# A nanobody against a RelE/ParE family toxin

A phenylalanine in a target loop, met by two aromatic framework residues and a CDR3 arginine, was the landmark of this site in the starting model. The target was a type II toxin-antitoxin system RelE/ParE family toxin from Balneolaceae, possibly one domain of it. All structures and effects were computed, with each outcome drawn from comparing predicted interfaces rather than from experiment.

Target: MKLILFTGAAREDYQEAKKWYSEIDQHLGEHFESSIDHALRRVLENPVQFPIVSGDTRKALVRRFPFSVFYIIDEFNIVITAILHHRRNPKHQNR

Starting nanobody: DVQLQASGGGSVQAGGSLRLSCVASQNINIFLFMGWYRQVPGSQRERVALIVDDSTYYAGSVEGRFTISRDNAKNSIYLQMNNLKPEDSAVYYCRAGRNSGYWGQGTQVTVSS

The predicted pose of the binder on its target:
């Protein structure tokens, strides 16, 4: 079973988004967290089910939120490289 | 082609320390992840420690005793192993990659009671 790893950038992406939703409503932050967990679980179940969008990076949509999880598959690991709002500036989408 | 050279293994008494080194033939900033795995004969290789950017990941069995670090200038990663136990005895392999990984040759660590 592969291990999910986060880059520093992806960890910051997650923390920022969760904080933003939580400051609006604590339950919204919890729902965001659950939606991320659901996306990660689907990636673990079948890492190749989601499309490649640049180089070797794949994109999984986050249910109910305007975010996507970006990741790369390794033999032993799945590395999450970004968790980005669909409309964030191109720099973040090109990570 | 990337080559990884692991070194620093040896024999120590329980409670002792060792420092493993892994030198890459290319600039290590091309790798998405780097780290250490270990293998006891008859078992699968197990993850010991990984580094991804500034984030580190450790197996539960080495928590608080081992520290992985990186020196970009020397194209190297290290594993500082403190308070070693007999169950830490294994061949230690460094690994680095992006979508596929490269393996070092391995270095033997033997911890005596």
């Amino acid at each position: 079973m592969k291990l999910i790893l986060f880059t520093g950038a992806a960890r910051e992406d997650y923390q920022e988004a969760k904080k933003w939703y939580s400051e609006i409503d604590q339950h919204l932050g919890e729902h965001f967290e659950s939606s991320i967990d659901h996306a990660l679980r689907r990636v673990l179940e079948n890492p190749v089910q989601f499309p490649i969008v640049s180089g070797d990076t794949r994109k999984a949509l986050v249910r109910r939120f305007p975010f996507s999880v970006f990741y790369i598959i390794d033999e032993f690991n799945i590395v999450i490289t970004a968790i980005l709002h669909h409309r964030r500036n191109p720099k973040h989408q090109n990570r | 082609d990337v080559q990884l050279q692991a070194s620093g293994g040896g024999s120590v008494q329980a409670g002792g320390s060792l420092r493993l080194s892994c030198v890459a033939s290319q600039n290590i900033n091309i790798f998405l992840f780097m780290g250490w795995y270990r293998q006891v004969p008859g078992s699968q290789r197990e993850r010991v420690a990984l580094i991804v950017d500034d984030s580190t990941y450790y197996a539960g069995s080495v928590e608080g005793r081992f520290t992985i670090s990186r020196d970009n200038a020397k194209n190297s990663i290290y594993l500082q192993m403190n308070n070693l136990k007999p169950e830490d005895s294994a061949v230690y392999y460094c690994r680095a990659g992006r979508n596929s990984g490269y393996w070092g040759q391995g270095t033997q660590v033997t911890v005596s009671s």

Numbering is sequential along each chain, not an antibody scheme, and residues are the nanobody's unless assigned to the target. Each round modified the best design so far, called the reference, and was compared with it.

## CDR1 and CDR2 along the target's strands

Round 1 combined L32T, L50Y and Y57T. L32 in CDR1 had rested against target I72, V79 and T81. In CDR2, L50 and Y57 had covered target L5, with Y57 also hydrogen-bonding to target R11 and the target F6 backbone. Predicted affinity decreased sharply, and the starting design remained the reference. The complex could not be modelled reliably, and no single substitution could be blamed.

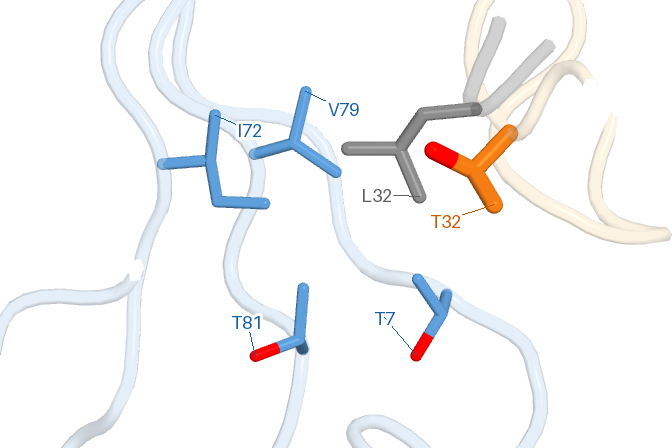
L32T overlaid on the earlier pose near target I72, V79 and T81, with the old side chain gray, the new one orange and target residues blue. Throughout, dashed lines are the polar contacts of just the one model drawn; the discussion ignores those that don't recur across predictions.

Round 2 introduced S55D and Y57F in CDR2 and G97L in CDR3. S55 and Y57 had both hydrogen-bonded to R11, on a target helix, while G97 had no stable partner. The variant was a better predicted binder and became the reference. D55 formed a salt bridge with target R11, L97 leaned on target D74, and F57 made no lasting contact. F33 gained target L5, N77 and V79, while N99 loosened from target D56. Charge pairing plausibly helped, though its share was not isolated.

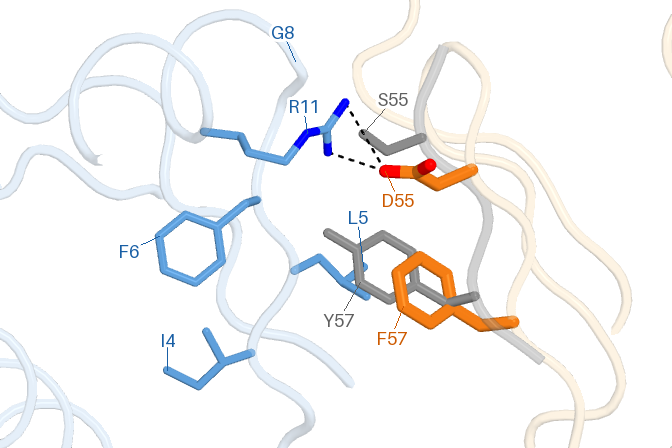
S55D and Y57F near target L5, F6 and R11.

Round 3 tested D53H, at a CDR2 aspartate that had hydrogen-bonded to the target G8 backbone. This was predicted to impair binding severely and was dropped. No dependable pose emerged. A small carboxylate suits backbone NH groups near the start of a helix, and the larger histidine probably could not take its place.

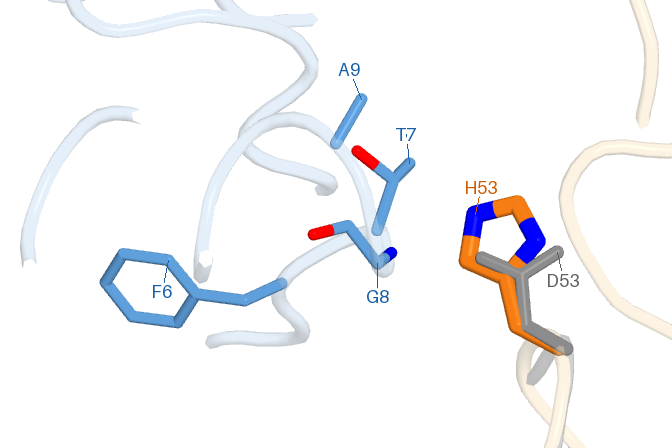
D53H overlaid on the earlier pose near target T7, G8 and A9.

Round 4 brought L32S, L50Y and D53N, replacing residues that had touched target V79 and T81, target L5, and the target G8 backbone, respectively. The variant was predicted to bind far worse and was discarded. Its placement was uncertain, so lost hydrophobic contact, added bulk and lost charge all remained possible causes.

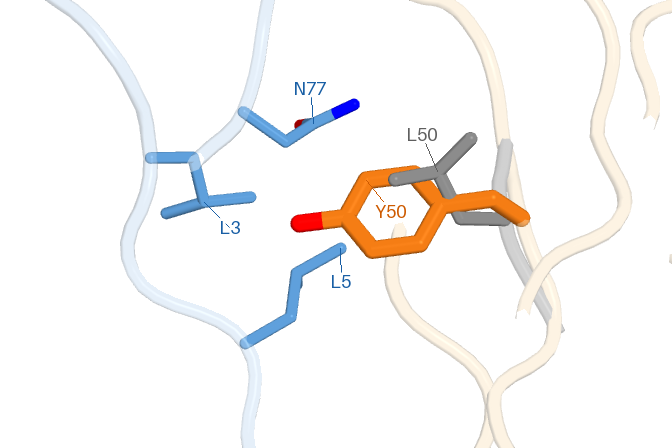
L50Y overlaid on the earlier pose near target L3, L5 and N77.

## The patch from target L5 to F76

Round 5 paired F33N in CDR1 with R95I in CDR3. F33 had spanned target L5, D74, N77 and V79, while R95 had salt-bridged target D74 and lain against the landmark, target F76. Predicted affinity decreased steeply, leaving the reference unchanged. The model found no convincing arrangement, perhaps because an aromatic cover and a charge pair disappeared together.

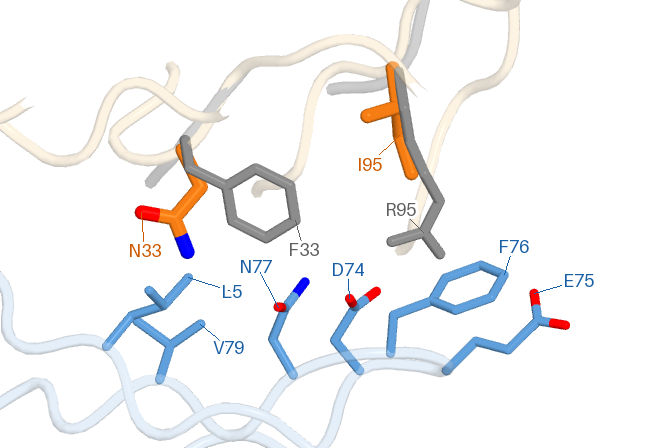
F33N and R95I overlaid on the earlier pose near target L5, D74, F76 and V79.

Round 6 made L50F alone, at the leucine lying against target L5. The result was a much poorer predicted binder and was not kept. It had no trustworthy pose. Since hydrophobic character was preserved, the ring's size and shape were the likely problem.

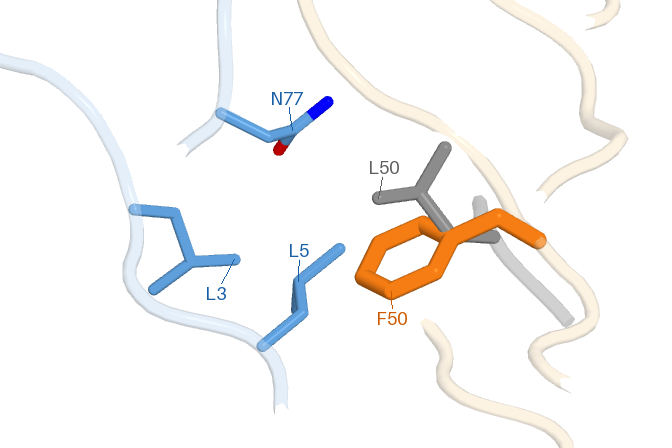
L50F near target L3, L5 and N77.

Round 7 joined V52I in CDR2 with N99Y in CDR3. V52 had contacted target L5, and N99 had only grazed target D56. The pair was predicted to impair binding and was set aside. I52 met target T7 instead of L5, and Y99 still only grazed target D56. Extra bulk seemed to buy little at either position.

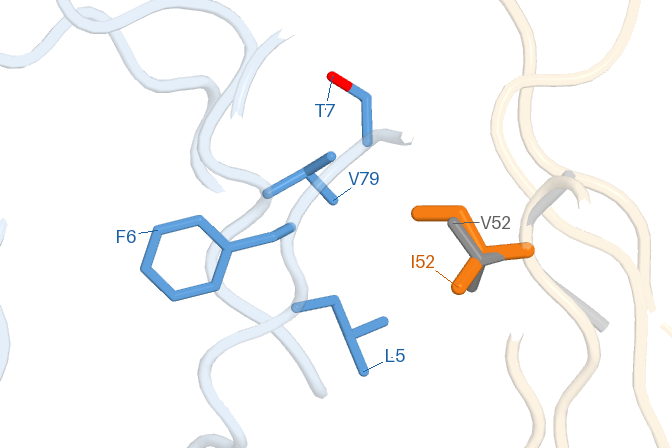
V52I near target L5, T7 and V79.

Round 8 tried L32F and L50V, changing the leucines against target V79 and T81 and against target L5. This variant was predicted to bind much worse, and the reference stood. Without a reliable pose, crowding at 32 could not be distinguished from a poor fit at 50.

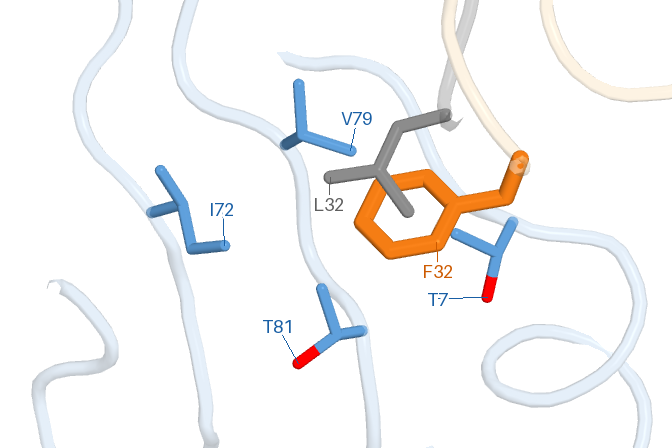
L32F near target I72, V79 and T81.

Round 9 combined L50I and L97N, whose original residues had touched target L5 and D74, respectively. Predicted affinity decreased, and neither was retained. I50 only brushed target L5, N97 hydrogen-bonded to target D74, and F33 lost target N77, although L32 regained target I72. The new hydrogen bond apparently did not make up for the altered packing.

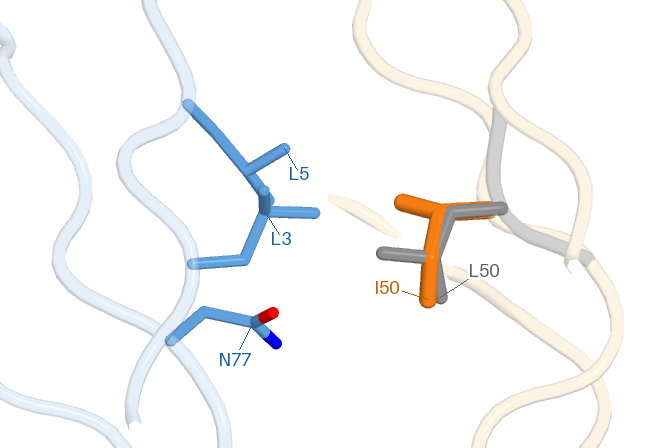
L50I near target L3, L5 and N77.

Round 10 introduced N29S in CDR1, where there had been no stable target contact, and V52G, which removed a side chain from beside target L5. The pair was predicted to improve binding and became the reference. Neither new residue held a contact. Framework R45 reached target F76, while F33 lost target D74, N77 and V79. These contacts did not explain the gain, though glycine may have given CDR2 room to settle.

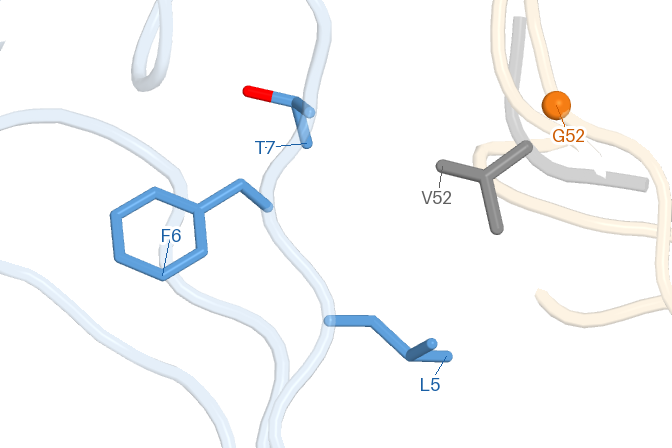
V52G near target L5, F6 and T7.

Round 11 tested L50N, putting a polar group in place of the leucine against target L5. Predicted affinity was essentially unchanged, so L50 stayed. N50 skimmed target N77 and F33 recovered target V79, while Y37 lost a hydrogen bond to target N77 and R45 left target F76. Hydrophobic contact at 50 therefore looked dispensable in this background.

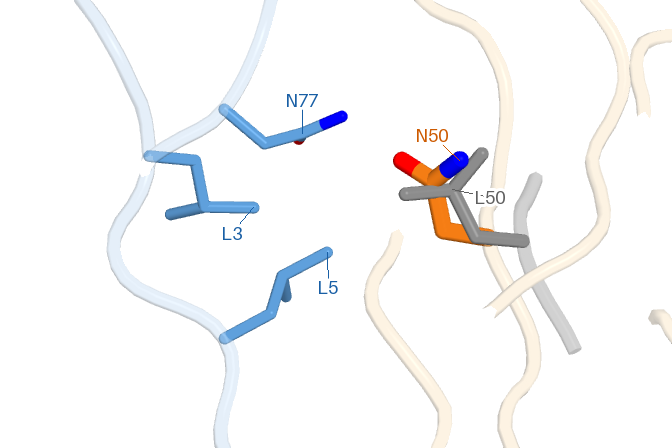
L50N near target L3, L5 and N77.

Round 12 repeated L50F against target L5, now with glycine at 52. Again the substitution was predicted to impair binding greatly and was rejected. No credible pose formed, suggesting that trimming position 52 had not made room for a ring.

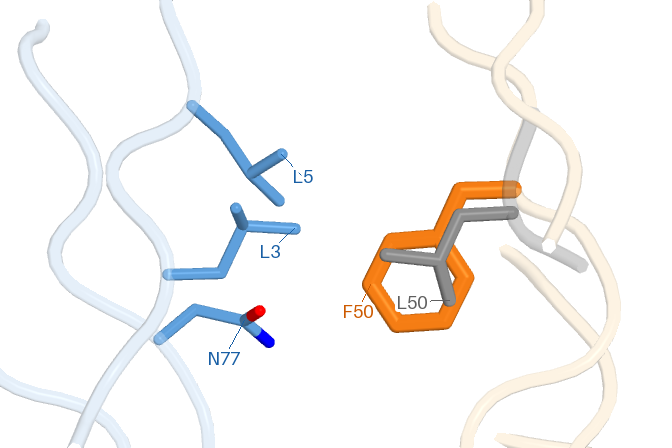
L50F near target L3, L5 and N77.

## CDR2 beside target F6 and R11

Round 13 made D54G, at a CDR2 aspartate that had only brushed target R11. Predicted affinity increased greatly, and this became the reference. G54 lay lightly along target F6, T7 and G8. D53 recovered its hydrogen bond to the target G8 backbone, and L32 and F33 both engaged target V79, while R45 and L50 loosened from target F76 and L5. Glycine probably let the loop turn closer to the target, and may also have eased repulsion among three consecutive aspartates.

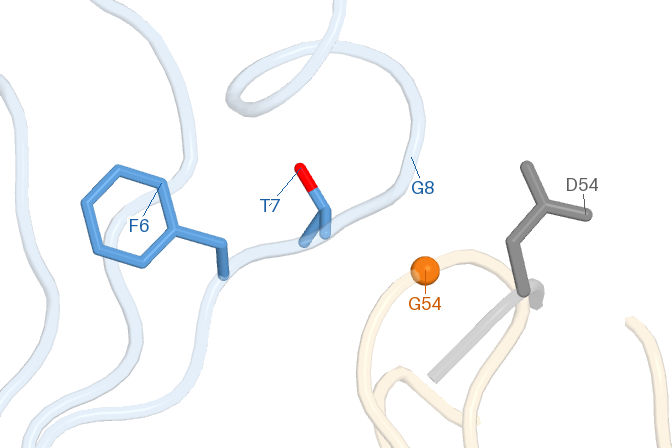
D54G near target F6, T7 and G8, with the old binder overlaid on the new pose.

Round 14 combined L50I, G54L and D55S. L50 had grazed target L3, L5 and N77, and G54 had skirted target F6 to G8. D55 had lain against target L5 and F6, hydrogen-bonded to the target F6 backbone and salt-bridged target R11. The variant was a poorer predicted binder and was dropped. All three new residues made only glancing contacts, and D53 lost target G8. Bulk in the turn and the missing charge were both plausible causes.

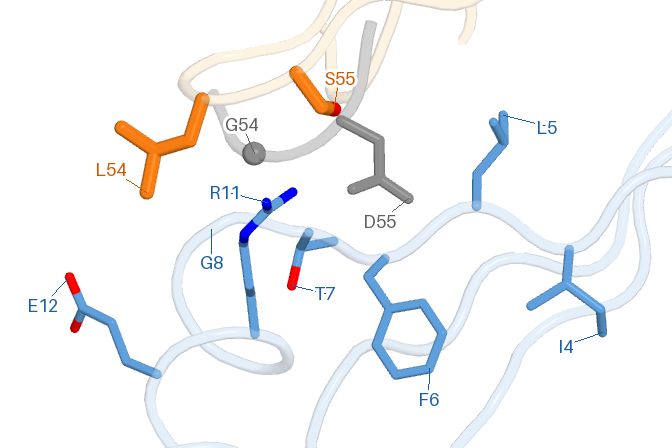
G54L and D55S near target F6, G8, R11 and E12.

Round 15 brought F33Y, L50F and F57K. F33 had covered target L5, F6 and V79, L50 had lightly met target L3, L5 and N77, and F57 had rested on target L3. The design was predicted to bind far worse and was not kept. Its pose was unresolved. Given its earlier behavior, L50F might have been enough, so the other two could not be judged.

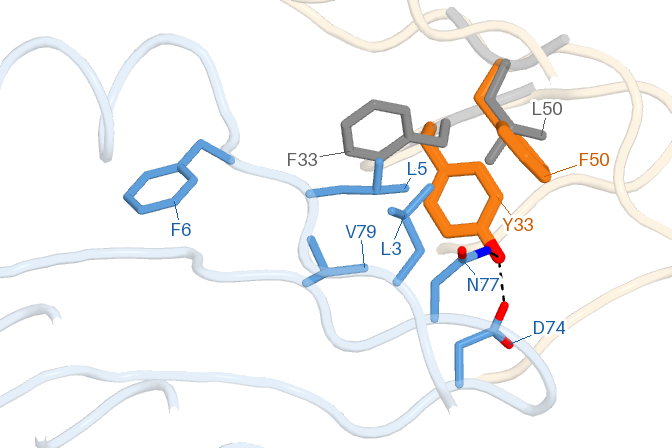
F33Y and L50F near target L3, L5, F6 and V79.

## The charge pairs at target R11 and D74

Round 16 tested D55N, neutralizing the partner of target R11 and the target F6 backbone with little change in shape. Predicted affinity decreased, so D55 stayed. N55 kept a hydrogen bond to that backbone but lost the salt bridge. D53 and L32 also let go of target G8 and V79, although L50 regained target L5. The negative charge likely helped seat the whole loop.

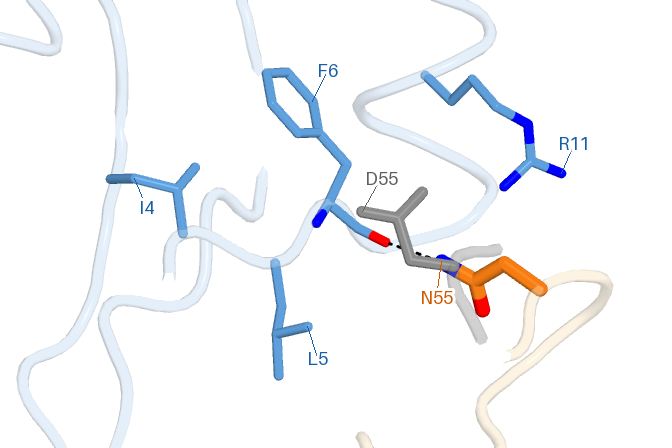
D55N near target L5, F6 and R11.

Round 17 made R95K, at the arginine bridging target D74 and lying against target F76. The lysine variant was predicted to bind worse and was not adopted. K95 kept the salt bridge but lost target F76, and D55 slipped off target L5. Arginine's flat guanidinium group probably supplied a ring contact that lysine could not.

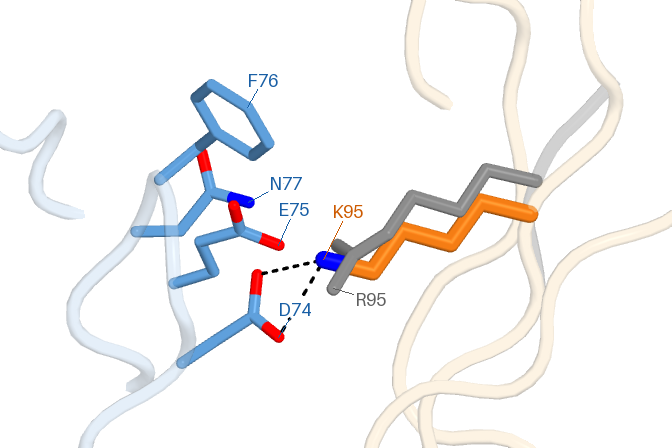
R95K near target D74 and F76.

## What the site favors

The best design came from round 13 and carried N29S, V52G, D54G, S55D, Y57F and G97L. It was predicted to bind far better than the start, with a confidently modelled interface.

Best design: DVQLQASGGGSVQAGGSLRLSCVASQNISIFLFMGWYRQVPGSQRERVALIGDGDTFYAGSVEGRFTISRDNAKNSIYLQMNNLKPEDSAVYYCRALRNSGYWGQGTQVTVSS

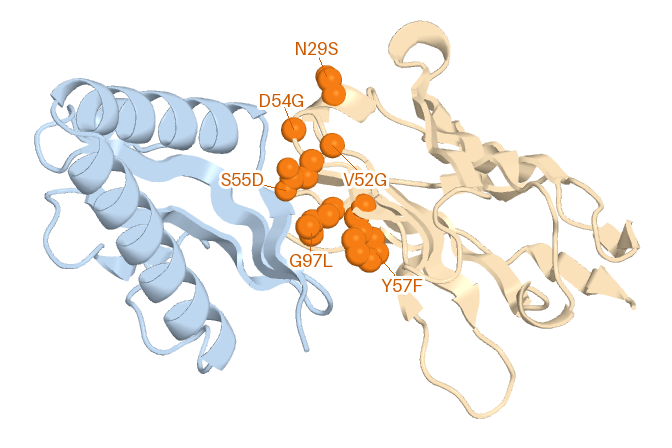
The whole final complex, with the target pale blue, the binder pale orange and side chains that differ from the start as orange spheres.

The predictions favored a compact, acidic CDR2, with aspartate at 53 for the target G8 backbone, glycine at 54, and aspartate at 55 for target R11 and the target F6 backbone. Around target F76, they favored arginine at 95, which also paired with target D74, alongside the untested framework residues Y37, R47 and W103.

Hydrophobic cover completed the modelled interface: L32 on target V79, F33 across target L5, F6 and V79, F57 on target L3, and L97 against target D74. These choices, like S29 and G52, were only tested in combination and were less certain. Position 50 accepted leucine or asparagine. The clearest things to avoid, by these predictions, were an aromatic ring at 50, histidine at 53, a return to aspartate at 54, loss of the charge at 55, and lysine at 95.